How does a protein grip a surface where much of the available chemistry is bare backbone? That was the problem posed by this site on a DivIVA domain-containing protein from Micromonosporaceae. A loop ran out from the end of a helix, offering peptide groups that need well-aimed hydrogen bonds, while hydrophobic and charged side chains lay close by.

The target sequence was: MSRDFVVVLRGYNRAEVDQVVALAEEALASGNSVSQAAARTAISEAGFSVALRGYDRGEVDQELARLLEKLG

The binder was a nanobody, which started as: QLQLVESGGGLVQAGGSLRLSCTASGFARYMGWFRQGPGKEREFVASINSYSGSTYYADSVKGRFTISRDNAKNTLYLQMNSLKSEDTAVYYCAATNSFAYREEEEYDYWGKGTRVTVSS

Co-folded model of the target and the binder:
Amino acid sequence: MSRDFVVVLRGYNRAEVDQVVALAEEALASGNSVSQAAARTAISEAGFSVALRGYDRGEVDQELARLLEKLG
Amino acid sequence: QLQLVESGGGLVQAGGSLRLSCTASGFARYMGWFRQGPGKEREFVASINSYSGSTYYADSVKGRFTISRDNAKNTLYLQMNSLKSEDTAVYYCAATNSFAYREEEEYDYWGKGTRVTVSS
């Protein structure tokens, strides 16, 4: 599980990304269909501010796509 | 390929109102408006999340501009009230599937723009 996103200049806000990723991971670990539906919605609706020091946008995009596929 | 076509630009008096429209040929996570004033760099105005309807605004337009979307017509709107001379610009409709909702470099699809002139 890729909680080690590279931190770069002008990346996605780390706290905002962490919140969405944590929700998705908790839903997958639980196996609960309601939680998994909520996680899919959270990723679909997600929007991140850009921070001076934040997570690499490409790495986050790739991980969220992977999580969506697993929630699928 | 997403196509975006703006309309509704024109000449308006300061303090007046104008509504811009943007017809889209498809779907994107964020749709929004950017503008470029004379001699200035293009700047973010407003965006809306296509899934949730959540809206975001530049500080300079908060309380005066409202972004909205008509899903049935696949049309994005920008209601501009209390217009000021500093709002004079070419307004561009834009769209992205990125999670960054205000960053110009993350928007992949752009309309050709519609000109708004605010006279005093």

Every structure and outcome here came from computational prediction, and none was measured at the bench. Residues are numbered sequentially along each chain, without an antibody numbering scheme.

In the starting model, binder residues R29, Y30 and N49 hydrogen-bonded to the target backbone from I43 to A46, with the binder's Y51 and S52 resting alongside. Binder F99 sat among target Y12, I43, A46, F48, D61 and L64, and binder Y101 lay on the target loop. The binder's E103, E105 and E106 formed salt bridges with the target arginines R10 and R57. Each variant was compared with the baseline, meaning the best design up to that point.

## Variant 1: S52V

S52V came out behind in the prediction. The binder's serine had rested against target E45, and with valine the complex could not be modelled with confidence. A branched, nonpolar group may suit that acidic neighbour less well than a small hydroxyl does.

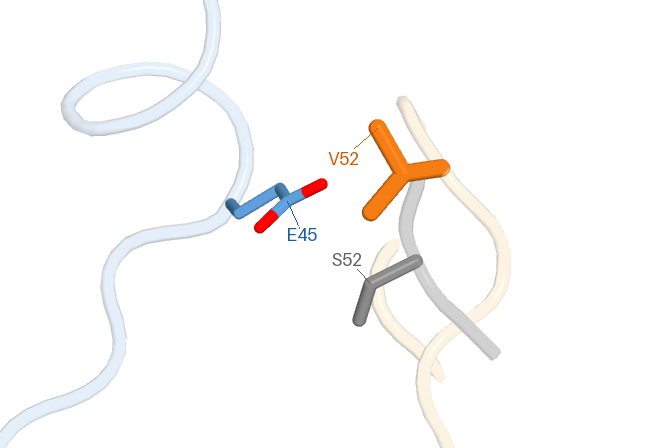
S52V beside target E45, with the old side chain in gray, the new one in orange and target residues in blue. Each close-up shows one of several predicted models, with close polar atoms joined by dashes; a bond that most other predictions lack is treated as absent in the text.

## Variant 2: Y101H

With Y101H, the design fell far behind. The tyrosine had covered G47 and F48 in the target loop. Histidine's smaller, more polar ring may cover that patch poorly, though no reliable arrangement of the complex emerged to check this against.

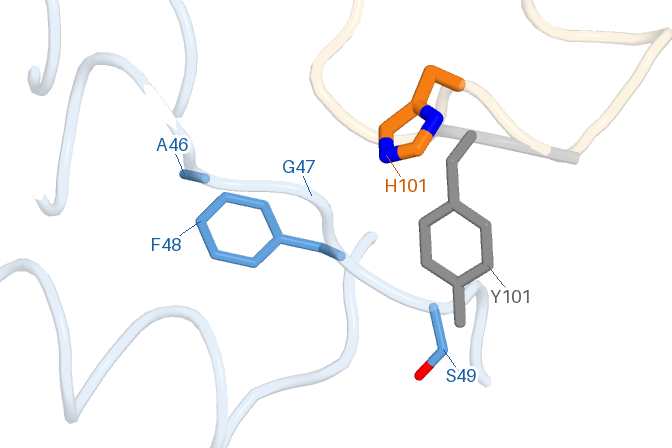
Y101H with target residues A46, G47, F48 and S49.

## Variant 3: A100G

A100G came out far ahead in the prediction and became the baseline. Alanine had only grazed target Y12, F48 and V50, whereas the glycine backbone made a hydrogen bond to Y12. Removing the methyl group probably let the binder loop settle closer or adopt a shape that other residues resist.

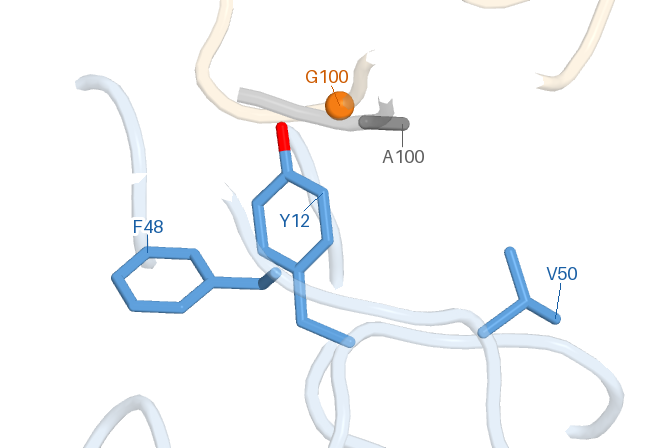
A100G with target Y12, F48 and V50.

## Variant 4: Y51V

Against the baseline now carrying G100, Y51V landed far behind. Tyrosine had lain across S44 and E45 at the end of the target helix, which valine scarcely reached, and binder N49 stopped packing against E45 too. A salt bridge gained between binder E105 and target R57 evidently did not compensate.

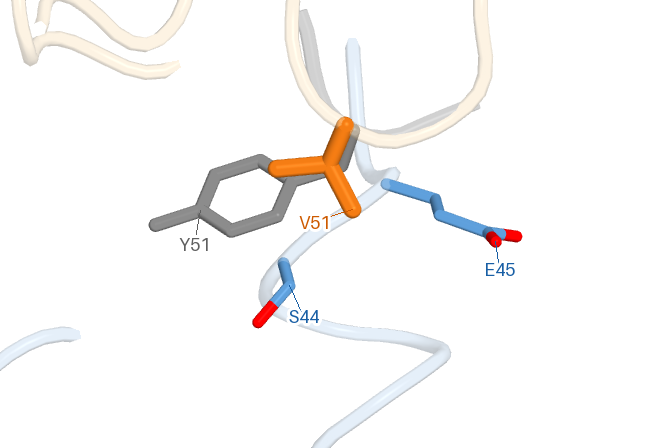
Y51V next to target S44 and E45.

## Variant 5: Y30N

The prediction put Y30N far behind. In the baseline, this tyrosine both packed against target A46 and G47 and hydrogen-bonded to their backbone. Asparagine kept no stable contact, presumably because its polar group could not reach as far. Binder N49 again lost its packing on target E45.

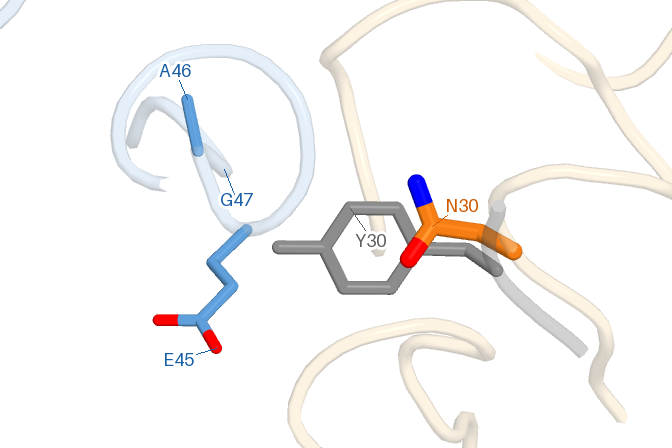
Y30N alongside target E45, A46 and G47.

## Variant 6: G100T

G100T trailed the baseline by a wide margin. Threonine leaned on target Y12 but gave up glycine's backbone hydrogen bond to it. Although binder S98 gained a bond to Y12, binder Y51 came off target E45 and binder Y101 came off target F48. A side chain here seemed to disturb the fit well beyond its own position.

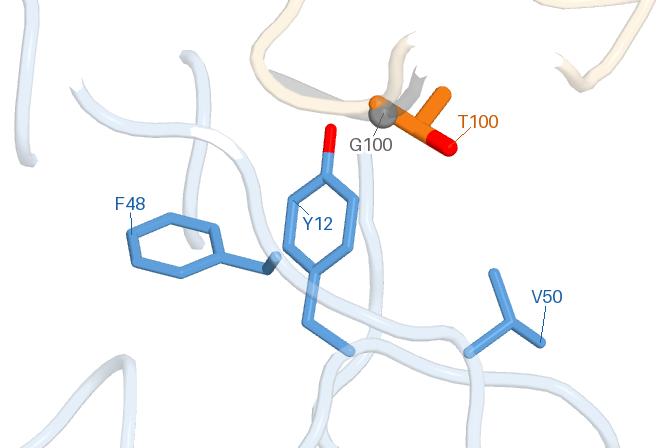
G100T with Y12, F48 and V50 of the target.

## Variant 7: Y30A

Y30A also came out far behind. Alanine, having neither ring nor hydroxyl, lost the hold on target A46 and G47. Binder S98 and F99 gained hydrogen bonds to target D61, but F99 no longer packed against target Y12 or A46, suggesting that the tyrosine had helped to seat the wider interface.

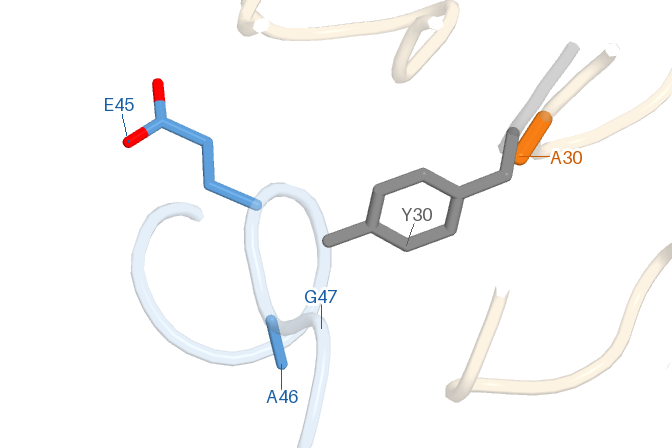
Y30A near target E45, A46 and G47.

## Variant 8: Y51W

The mutation Y51W left the design far behind in the prediction. Tryptophan kept the contact with target S44 but not with E45, and binder N49 lost its packing there as well. Being aromatic was apparently not enough, and the larger ring may have been a poor match for this helix end.

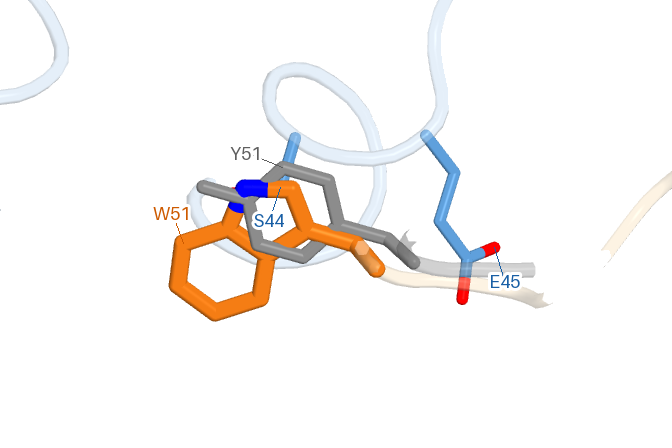
Y51W beside target S44 and E45.

## Variant 9: R29Y

R29Y finished far behind the baseline. Arginine had hydrogen-bonded to the backbone of target S44, near the helix's C-terminal end, where exposed carbonyls generally welcome a positive donor. A rigid, neutral tyrosine may be unable to fill that role, but its placement was too uncertain to tell.

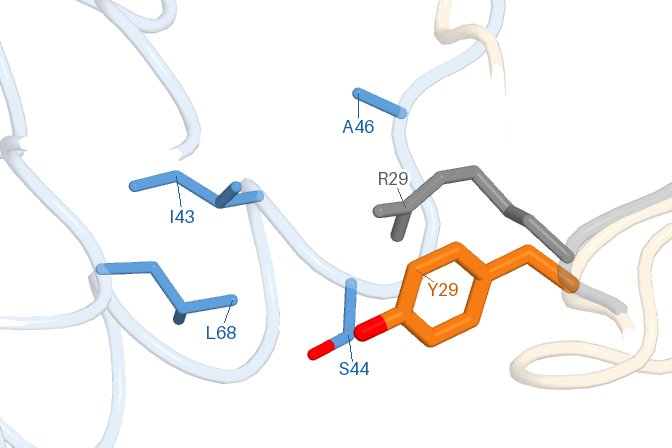
R29Y laid onto the earlier design's pose, with target I43, S44, A46 and L68.

## Variant 10: G100Q

G100Q dropped far behind as well. Where glycine had bonded through its backbone to target Y12, glutamine gave no trustworthy model of the complex. Since alanine, threonine and glutamine all trailed glycine, the likeliest reading was that this position had little tolerance for a side chain.

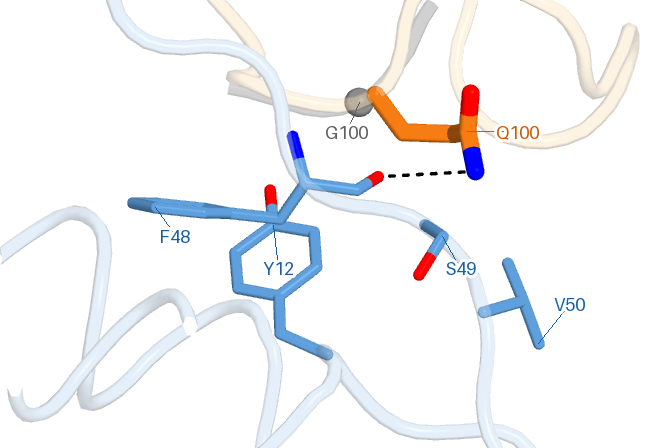
G100Q with target Y12, F48, S49 and V50.

## Variant 11: Y51D

For Y51D, the prediction was again far behind the baseline. Aspartate made a hydrogen bond to target S44 in place of the ring's packing on S44 and E45, and binder N49 stopped packing on E45. The new bond seemed a poor exchange, perhaps made worse by putting a negative charge near a glutamate.

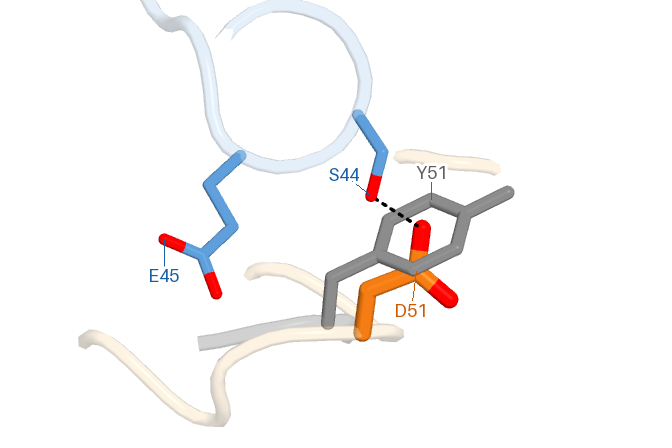
Y51D with the target's S44 and E45.

## Variant 12: F99K

F99K came out far behind. Phenylalanine had occupied the largely hydrophobic pocket formed by target Y12, I43, A46, F48, D61 and L64, while its backbone bonded to Y12 and F48. The lysine variant had no dependable placement. Burying a charge there was probably costly, even with D61 nearby.

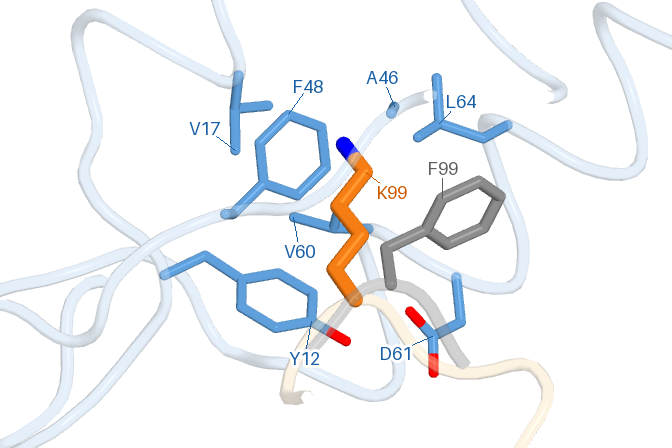
F99K overlaid on the earlier design's pose, among target Y12, V17, A46, F48, V60, D61 and L64.

## Variant 13: Y51A

Y51A ended a long way behind. Alanine still touched target S44 but no longer packed on E45, and binder R29 lost its hydrogen bond to the S44 backbone. New polar contacts to target D61 and R57 did not rescue it. Small, branched, acidic and larger aromatic replacements had all trailed, pointing to a preference for tyrosine's particular shape.

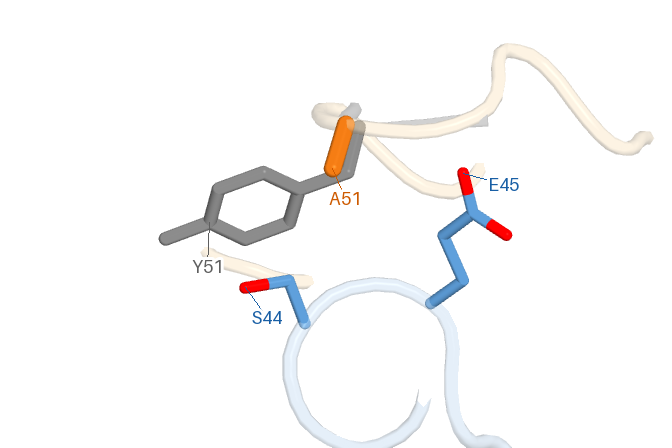
Y51A alongside target S44 and E45.

## Variant 14: E106F

E106F moved ahead in the prediction and joined G100 in the baseline. Glutamate had packed against target R57 and formed a salt bridge with it. Phenylalanine kept that packing and also reached target Y12 and V50, while binder D108 took over the salt bridge. The benefit plausibly came from covering more nonpolar surface while R57 still had a partner.

Binder Y51 lost its packing on target E45, and binder G100 its bond to target Y12, so those contacts alone were unlikely to explain the earlier preferences for tyrosine and glycine.

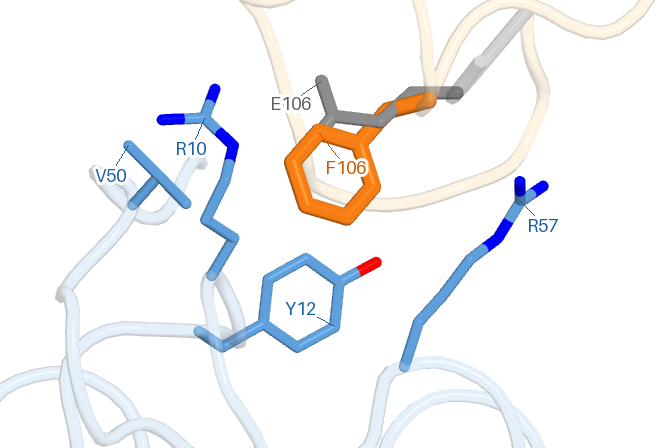
E106F with target R10, Y12, V50 and R57.

## Variant 15: F99W

Added to that baseline, F99W came out ahead and was carried forward. Tryptophan retained phenylalanine's pocket contacts and its backbone bonds to target Y12 and F48, and it added a hydrogen bond to the backbone of target I43. An indole offers a broad nonpolar face together with an NH donor, which probably suited a greasy pocket with a carbonyl at its edge.

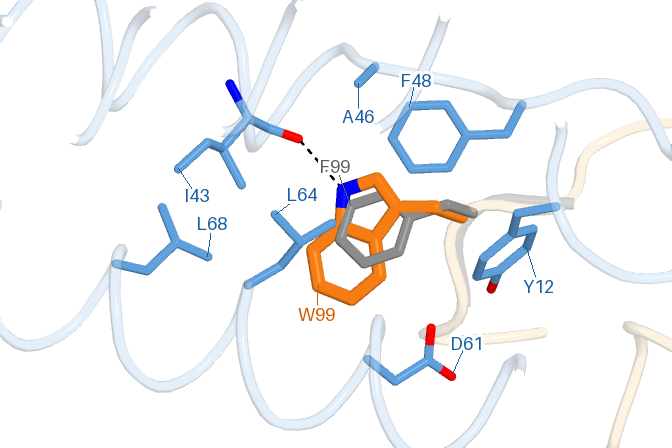
F99W among target Y12, I43, A46, F48, D61, L64 and L68.

## Variant 16: R29T

R29T fell far behind the updated baseline. Arginine's bond to the target S44 backbone disappeared, and threonine found no lasting contact. Packing was also lost between binder N49 and target E45, and between binder W99 and target Y12. Taken with the tyrosine result, this suggested a need for arginine's flexible reach, its charge, or both.

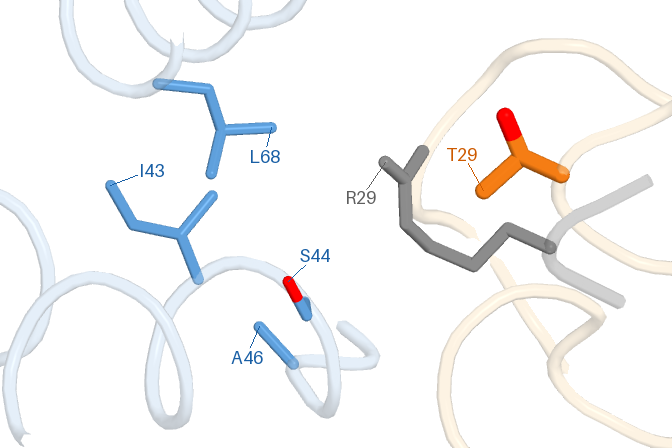
R29T near target I43, S44, A46 and L68.

## The design and its target

The best design overall was A100G+E106F+F99W, which came out far ahead of the start, with a confidently predicted interface.

Its sequence was: QLQLVESGGGLVQAGGSLRLSCTASGFARYMGWFRQGPGKEREFVASINSYSGSTYYADSVKGRFTISRDNAKNTLYLQMNSLKSEDTAVYYCAATNSWGYREEEFYDYWGKGTRVTVSS

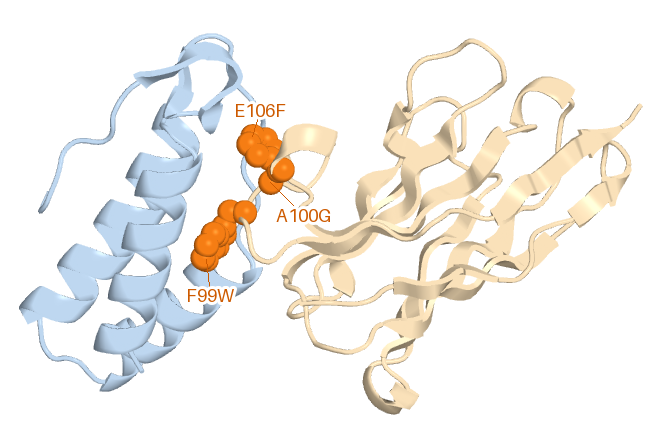
The whole final complex, with the target in pale blue, the binder in pale orange and the side chains that differ from the start as orange spheres.

So what did this target want from a binder? At the centre, the predictions favored a large aromatic residue at binder position 99, preferably tryptophan, which could both fill the pocket and bond to the target backbone. They favored glycine beside it at 100, and tyrosine at 101 over target G47 and F48. At binder position 106 they preferred phenylalanine against target Y12, V50 and R57, with the binder's acidic E103, E105 and D108 pairing with the target arginines, although those acids were never varied.

Along the target's helix end and loop, the predictions favored the binder's R29 and Y30 as long side chains able to bond to backbone, with tyrosine at 51 and serine at 52 lying against the helix. They argued against shortening 29 or 30, putting tyrosine at 29, reshaping the rings at 51 or 101, or placing valine at 52, lysine at 99 or a side chain at 100.